# Designing an antibody against a J domain

A histidine in a loop between helices, part of the His-Pro-Asp motif characteristic of J domains, marks this site on a J domain-containing protein from Emiliania huxleyi. The binder is an antibody Fv. All structures and binding outcomes here are a model's predictions, and none has been measured.

Target: MSDHYDTLGVPRGATTSEIKRAYRALALRWHPDKNPGDREAAEAKFVAISAAAEVLCDDQKRAAYDRGGS

Starting design: VH: EVQLQQSGTVLARPGTSVKMSCKASGYIFKYYDMHWVKQRPGQGLEWIGSIKLGTGRTNYKQKFKGKAKLTAVTSASTAYMEVNSLTNEDSAVYYCTRGYPFGEMEYWGQGTLVTVSA VL: DIQMTQTTSSLSASLGDRVTIGCRASQDGDEDANWYQQKPDGAVRLLIYYDDLLYSGVPSRFSGSGSGTHFSLTISNLEQEDIGTYFCHQYDFSRSTFGSGTKLEIK

Predicted structure:
Amino acid sequence: MSDHYDTLGVPRGATTSEIKRAYRALALRWHPDKNPGDREAAEAKFVAISAAAEVLCDDQKRAAYDRGGS
Amino acid sequence: EVQLQQSGTVLARPGTSVKMSCKASGYIFKYYDMHWVKQRPGQGLEWIGSIKLGTGRTNYKQKFKGKAKLTAVTSASTAYMEVNSLTNEDSAVYYCTRGYPFGEMEYWGQGTLVTVSA
Amino acid sequence: DIQMTQTTSSLSASLGDRVTIGCRASQDGDEDANWYQQKPDGAVRLLIYYDDLLYSGVPSRFSGSGSGTHFSLTISNLEQEDIGTYFCHQYDFSRSTFGSGTKLEIK
């Protein structure tokens, strides 16, 4: 469905540092504190970007993801 | 409303184990991490480890590997911590806290007091 | 492992004062700091996240800042309810570390 690289708005060749920066920018934008009028949608978005970062910021998980996803 | 309700005070003997619980409500349990924090009397907060509630994957501070065991039952929205081989140094308040995967600990339980005495 | 150092272990101030609590990370890992308040009864709450963002429901007299390995929490117009212990905190994607805490008393 959604690609983790697309979710974070980074290219497939992004460094871990670039991925962390992209995650933090999106996390600040979609943090529930910053979106009180639409908390449920913000939380869903926040969960999606966090899941993407968890995979892409870990070298082993990223390598496995790039081979076949998940 | 997010709430983390922890199990009650434990009086334990040295050499035994204790298993304490943290029941969560008010949010989708499996989307978050649960962290556990130790505080000895008159001392600061010490991170023990975390568990990813959707996968069961754990992370521990080195000194707690083999000493603490984190588990969860997703269907009951409950996280658990077991501390084994108790000594006086394990006498502390233990907190559970819901974290975002990369940092802040937004909601805290009320703490479980464990007292280990001969 | 990153160590978080709060060199001031206790602080005594008057109502209405402005205080600043410092915290230093042992190395620069590009990580933000969070700040927590522990009330005398043991209750802990998040005050500041990502160096300088005020958590929802926290009074605006609390503020944070950070640069490199140096982080601070500032409390302006101290009130009686601000009594407690303040901890800085950092997460490096695998481990979480708290500072030793700074106890704030109001004389």
């Amino acid at each position: 469905m959604s690609d983790h690289y697309d979710t974070l708005g980074v290219p497939r060749g992004a460094t871990t540092s670039e991925i962390k920066r992209a995650y933090r920018a999106l996390a600040l934008r979609w943090h529930p504190d910053k979106n009180p009028g639409d908390r449920e949608a913000a939380e869903a978005k926040f969960v999606a970007i966090s899941a993407a970062a968890e995979v892409l910021c870990d070298d082993q998980k990223r390598a496995a993801y790039d081979r076949g996803g998940s | 409303e997010v709430q983390l309700q922890q199990s009650g005070t434990v009086l334990a003997r040295p050499g035994t184990s204790v298993k304490m619980s943290c029941k969560a409500s008010g949010y989708i349990f499996k989307y978050y991490d649960m962290h556990w924090v130790k505080q000895r009397p008159g001392q600061g907060l010490e991170w023990i480890g975390s568990i990813k509630l959707g996968t069961g994957r754990t992370n521990y501070k080195q000194k707690f590997k083999g000493k603490a065991k984190l588990t969860a039952v997703t269907s009951a929205s409950t996280a658990y911590m077991e501390v084994n081989s108790l000594t006086n140094e394990d006498s502390a308040v233990y907190y559970c806290t819901r974290g975002y995967p990369f940092g802040e600990m937004e909601y805290w339980g009320q703490g479980t007091l464990v007292t280990v005495s001969a | 492992d990153i160590q978080m150092t709060q060199t001031t272990s206790s602080l005594s101030a008057s109502l209405g004062d402005r205080v600043t609590i410092g915290c230093r990370a042992s190395q620069d890992g590009d990580e933000d700091a969070n700040w927590y308040q522990q009330k005398p009864d043991g209750a802990v709450r998040l005050l500041i996240y990502y160096d300088d963002l005020l958590y929802s429901g926290v009074p605006s007299r609390f503020s944070g800042s950070g640069s490199g390995t140096h982080f601070s929490l500032t409390i302006s117009n101290l009130e009686q309810e601000d009594i407690g212990t303040y901890f800085c905190h950092q997460y490096d994607f695998s481990r979480s570390t708290f500072g030793s805490g700074t106890k704030l008393e109001i004389k």

H: and L: mark the antibody's heavy and light chains, each numbered sequentially; residues without a prefix belong to the target. Each trial is compared with the incumbent, the best design so far, which stays unless replaced.

## Trial 1

Is binding preserved in the H:F102R/L:Y49F/L:L53Y variant?

Prediction: Yes, essentially preserved. In CDR-H3, H:Arg102 rests against Tyr23, which the phenylalanine only grazes, but approaches the like charge of Arg24. L:Phe49 gives up a hydrogen bond to Asp33 and joins L:Tyr53 against Leu28. The pose shifts, and gains and losses may cancel.

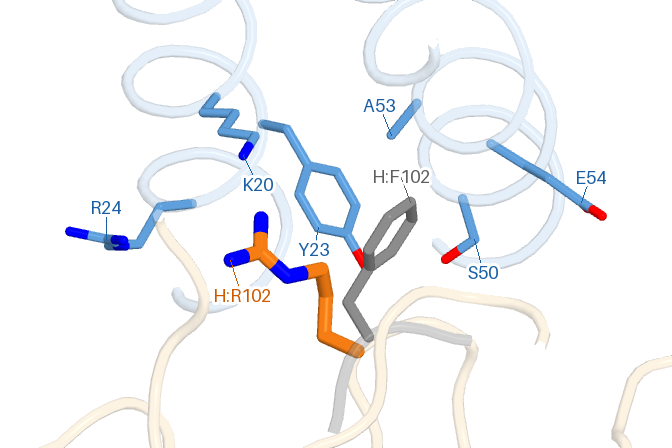
H:F102R near Tyr23 and Arg24, with the old side chain gray, the new one orange and target residues blue. Here and below, any dashes link polar atoms that lie close in one sampled model; the discussion ignores those that don't recur across predictions.

## Trial 2

Relative to the incumbent, is the L:Y49K variant a tighter or a looser binder?

Prediction: Neither; affinity is about the same. The framework tyrosine lies against His31 and hydrogen-bonds to Asp33, whereas lysine finds no lasting partner. The pose adjusts, suggesting that these contacts are dispensable.

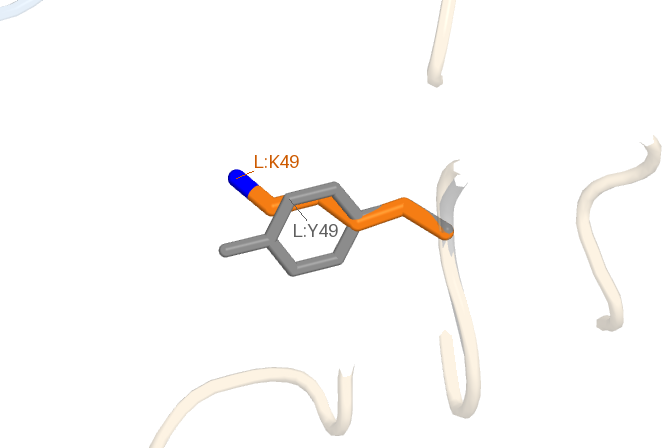
L:Y49K, with the old binder overlaid on the new pose and no target residue near enough to draw.

## Trial 3

Can H:Y31N/H:P101G/L:D32P be regarded as beneficial for engaging the target?

Prediction: Yes, it is beneficial, and this variant becomes the incumbent. In CDR-H1, H:Asn31 keeps the contact with Val47 and adds a hydrogen bond to Glu43. Where proline has no stable contact, the H:Gly101 backbone bonds to Tyr23. L:Pro32 forfeits a salt bridge to Arg24. The new bonds may outweigh that loss, though no single swap can be credited.

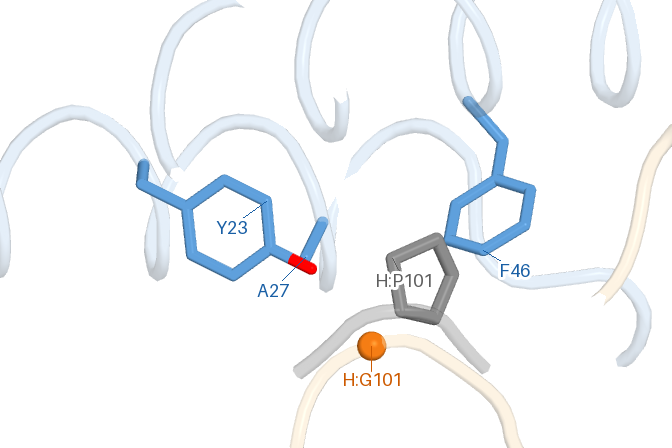
H:P101G near Tyr23, Ala27 and Phe46, with the old binder overlaid on the new pose.

## Trial 4

How is the thermodynamic favourability of binding affected by H:Y100M/H:G101K/L:G29T?

Prediction: It goes down sharply, and no reliable pose emerges. In the incumbent, H:Tyr100 bonds to the Trp30 backbone and nestles against His31, Pro32 and Phe46. The backbones of H:Gly101 and L:Gly29 bond to Tyr23 and Lys20, respectively. Removing the ring or constraining either glycine position could be responsible.

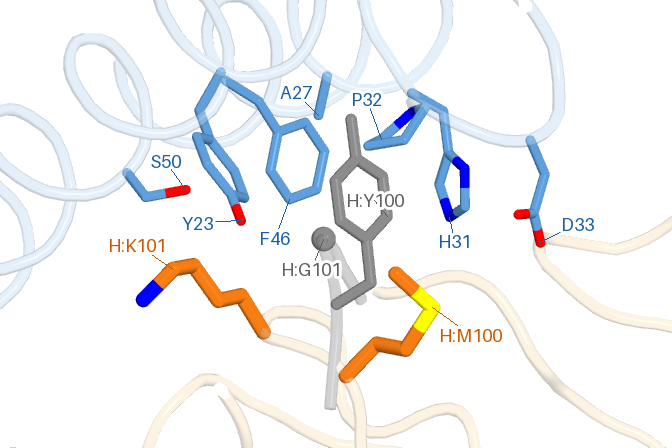
H:Y100M/H:G101K near Tyr23, His31, Pro32 and Phe46.

## Trial 5

In which direction, if any, does binding change for H:Y32F/L:E31K/L:Y49F?

Prediction: Steeply downward, with no trustworthy pose. H:Phe32 lacks the hydroxyl for bonding to Glu43, and L:Lys31 reverses a charge that pairs with Lys20 and Arg24. Both are likelier causes than L:Y49F, at a position that tolerates change in earlier trials.

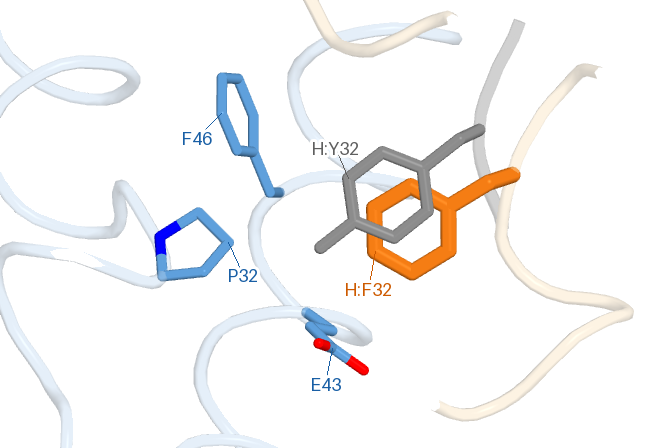
H:Y32F near Pro32, Glu43 and Phe46.

## Trial 6

What is the binding consequence of H:R57E/L:E31D?

Prediction: Essentially unaltered binding. In CDR-H2, H:Arg57 pairs with Glu54 but lies near Lys61; glutamate simply exchanges the attractive and repulsive partners. L:Asp31 retains the salt bridges to Lys20 and Arg24, so charge seems to matter more than length there.

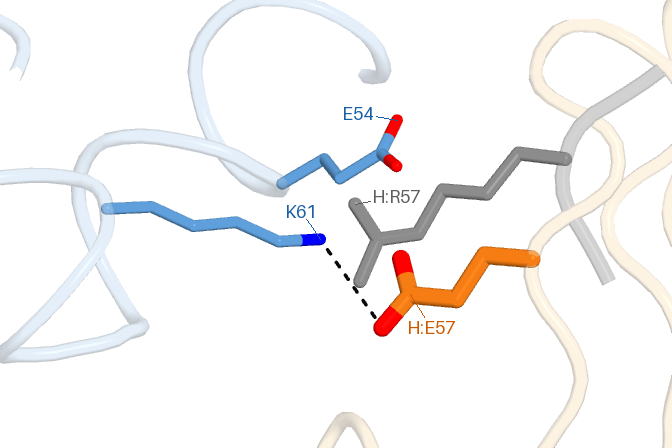
H:R57E near Glu54 and Lys61.

## Trial 7

Is binding preserved in the H:I28T/H:E104Y variant?

Prediction: Preserved and improved, so both swaps enter the incumbent. H:Thr28 hydrogen-bonds to Glu43, which isoleucine only brushes. H:Tyr104 loses the glutamate's bond to His31. Meanwhile, H:Tyr100 trades its Trp30 backbone bond for the backbones of Ala27 and His31, and H:Gly101 releases its bond to Tyr23. Either swap could account for the gain.

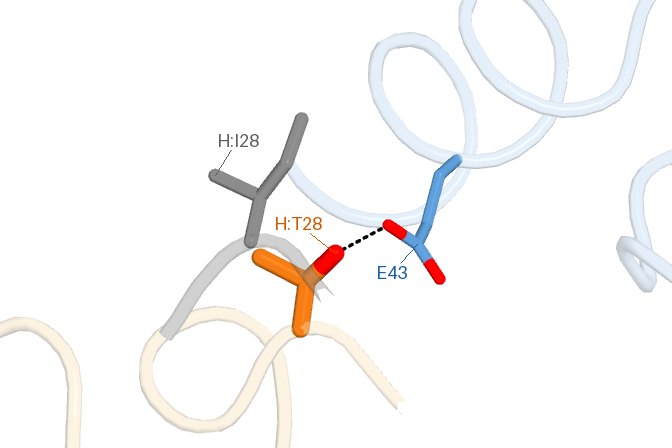
H:I28T beside Glu43.

## Trial 8

Is the L:E31M/L:Y50H variant a tighter or a looser binder than the incumbent?

Prediction: Far looser, with no dependable pose. Neutral methionine cannot form the salt bridges to Lys20 and Arg24. In CDR-L2, histidine offers a smaller ring than the tyrosine covering Arg24 and Leu28. Either loss might unseat the light chain.

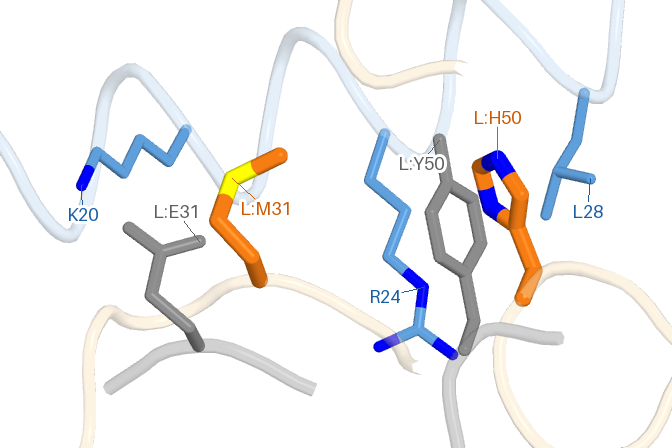
L:E31M/L:Y50H near Lys20, Arg24 and Leu28.

## Trial 9

Can H:Y100M/L:P32N be regarded as beneficial?

Prediction: No, it is highly detrimental. H:Met100 still touches Phe46 but loses the tyrosine's packing and backbone bonds at Ala27 and His31. L:Asn32 gains a hydrogen bond to Arg24, yet the salt bridges from L:Asp30 to Arg21 and L:Glu31 to Arg24 disappear. Both swaps remain suspects.

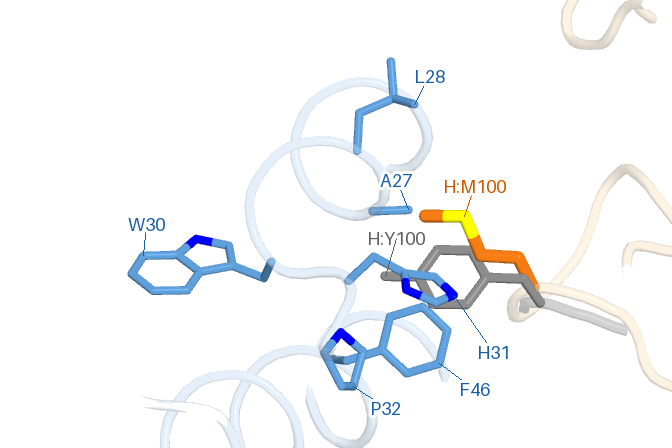
H:Y100M near Ala27, His31 and Phe46.

## Trial 10

How does H:Y100R affect the thermodynamic favourability of binding?

Prediction: It falls greatly. Arginine reaches His31 and Phe46 and bonds to the Trp30 backbone, but the Ala27 contacts and the His31 backbone bond vanish, as does the H:Thr28 bond to Glu43. As with methionine, a flexible chain appears to be a poor substitute for a rigid ring with a hydroxyl.

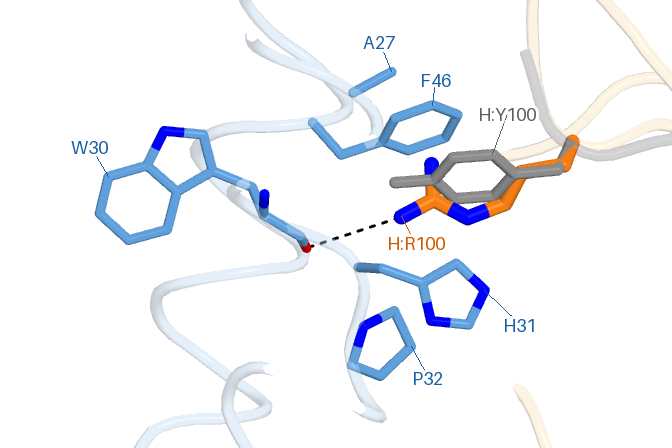
H:Y100R near Ala27, Trp30, His31 and Phe46.

## Trial 11

Which way, if any, does binding move with H:G101S?

Prediction: Downward, by a large margin. Glycine only skims Tyr23, Phe46 and Ser50, and serine makes no persistent contact. However, H:Tyr100 loses its bond to Ala27, and H:Tyr32 lets go of Glu43. Glycine may permit a loop shape that positions these tyrosines.

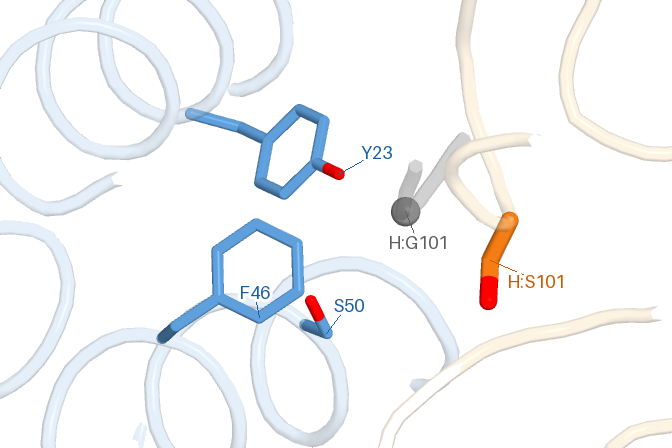
H:G101S near Tyr23, Phe46 and Ser50.

## Trial 12

How can the binding consequence of H:N31D be summarised?

Prediction: Reduced binding. Aspartate lies against Glu43 and Val47 as asparagine does, but a hydrogen bond to Glu43 gives way to neighbouring negative charges. With shape nearly unchanged, the cause is probably the exchange of a donor for an acid.

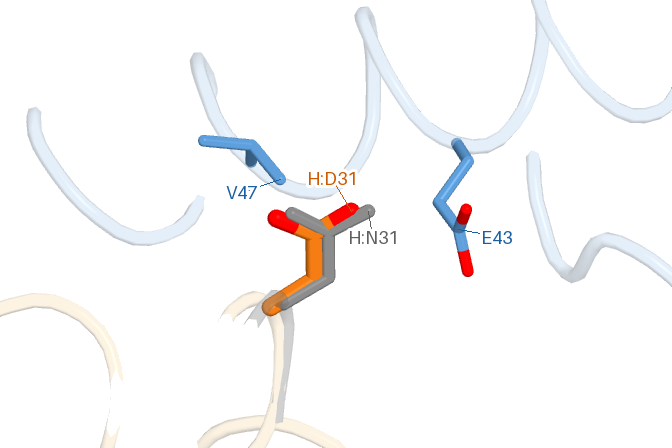
H:N31D near Glu43 and Val47.

## Trial 13

Is binding preserved in the H:Y32K variant?

Prediction: No, it is greatly reduced. Tyrosine bonds to Glu43 and leans on Phe46. Lysine forms no salt bridge with Glu43 and hardly reaches Phe46. H:Thr28 and H:Asn31 also lose their bonds to Glu43, although H:Tyr27 gains one. The ring presumably helps hold CDR-H1 in place.

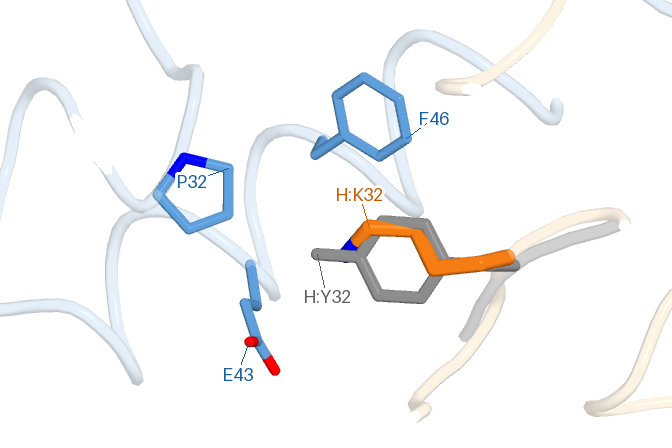
H:Y32K near Pro32, Glu43 and Phe46.

## Trial 14

Does L:D30T/L:E31Y give a tighter or a looser binder than the incumbent?

Prediction: Much looser. In CDR-L1, L:Asp30 bonds to Ser17 and pairs with Arg21, while L:Glu31 pairs with Lys20 and Arg24. Their neutral replacements both settle against Lys20, which apparently cannot make up for the lost salt bridges.

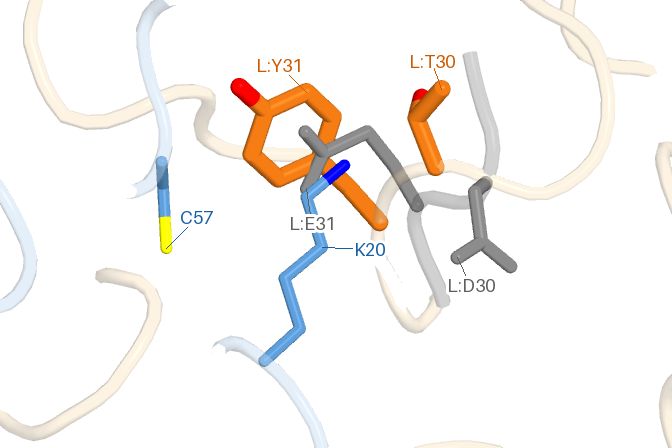
L:D30T/L:E31Y near Lys20 and Cys57, with the old binder overlaid on the new pose.

## Trial 15

Can L:D30F be regarded as beneficial for engaging the target?

Prediction: No, it is strongly detrimental. Phenylalanine rests on Ser17 and its backbone bonds to Arg24, but the Ser17 hydrogen bond and Arg21 salt bridge are gone. Even with L:Glu31 retained, this basic patch seems to need an acid at L:30.

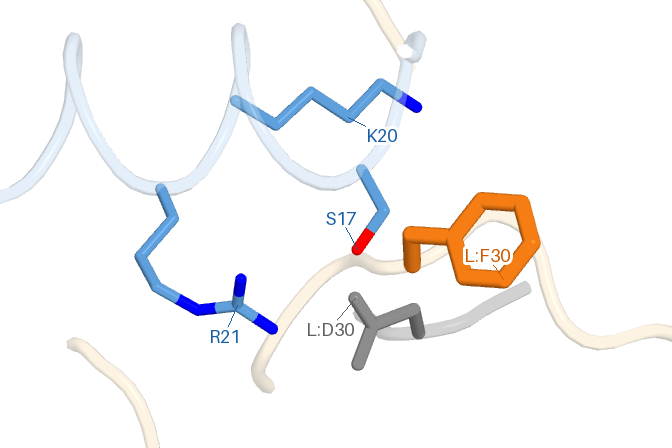
L:D30F near Ser17, Lys20 and Arg21.

## Trial 16

How is the thermodynamic favourability of binding affected by H:G103L?

Prediction: It goes up, and the variant becomes the incumbent. Glycine has no regular partner, whereas leucine fits against Arg24 and Leu28. Burying this nonpolar surface likely outweighs the lost contacts of H:Phe102 with Ala53 and L:Leu53 with Leu28.

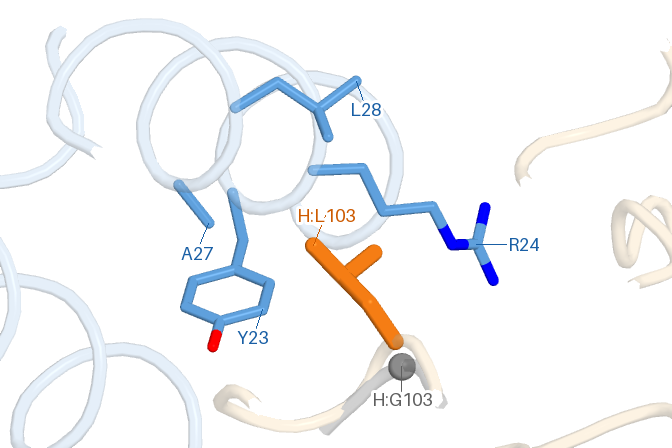
H:G103L near Tyr23, Arg24, Ala27 and Leu28.

## Trial 17

In which direction, if any, does binding change for H:R57K?

Prediction: No appreciable change. Lysine keeps the positive charge but makes no sustained contact. The salt bridge to Glu54 and the unfavourable approach to Lys61 both disappear, perhaps offsetting each other.

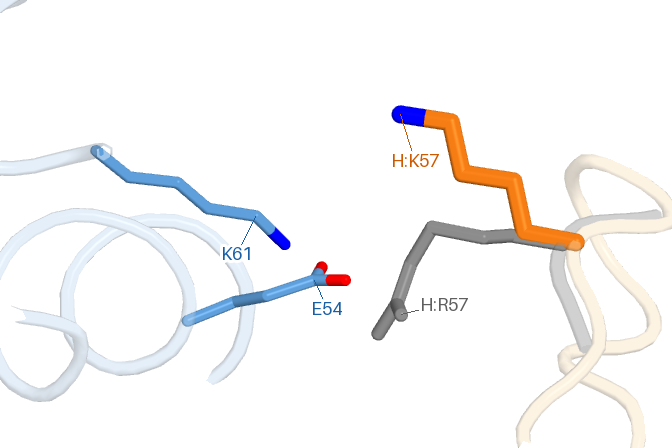
H:R57K near Glu54 and Lys61.

## Trial 18

What is the binding consequence of H:R57H?

Prediction: Practically unaltered binding. Histidine also leaves Glu54 and Lys61 unengaged, while H:Phe102 regains Ala53. Together with the glutamate and lysine variants, this suggests that H:57 contributes little overall.

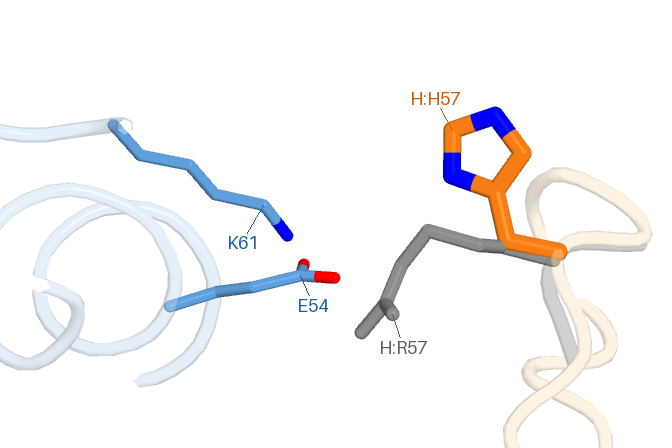
H:R57H near Glu54 and Lys61.

## What the target wants

The best design comes from trial 16 and carries H:I28T/H:Y31N/H:P101G/H:G103L/H:E104Y/L:D32P. It is predicted to bind far better than the starting design, with a confidently modelled interface.

Final design: VH: EVQLQQSGTVLARPGTSVKMSCKASGYTFKNYDMHWVKQRPGQGLEWIGSIKLGTGRTNYKQKFKGKAKLTAVTSASTAYMEVNSLTNEDSAVYYCTRGYGFLYMEYWGQGTLVTVSA VL: DIQMTQTTSSLSASLGDRVTIGCRASQDGDEPANWYQQKPDGAVRLLIYYDDLLYSGVPSRFSGSGSGTHFSLTISNLEQEDIGTYFCHQYDFSRSTFGSGTKLEIK

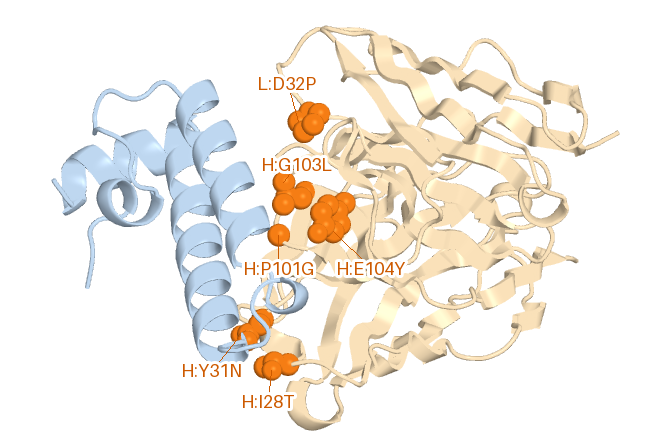
The final complex, with the target pale blue, the binder pale orange and side chains that differ from the start shown as orange spheres.

In CDR-H3, the predictions favour tyrosine at H:100 against Ala27, His31 and Phe46, glycine beside it at H:101, and leucine at H:103 to cover Arg24 and Leu28. Around Glu43, they favour neutral hydrogen-bond donors: H:Thr28, H:Asn31 and H:Tyr32, whose ring also meets Phe46. The basic patch of Lys20, Arg21 and Arg24 is best matched by acids at L:30 and L:31, with aspartate or glutamate at the latter. H:57 and L:49 appear tolerant.

The predictions argue against an acid at H:31, flexible chains in place of H:Tyr32 or H:Tyr100, even a small serine at H:101, and trading the CDR-L1 salt bridges for neutral packing.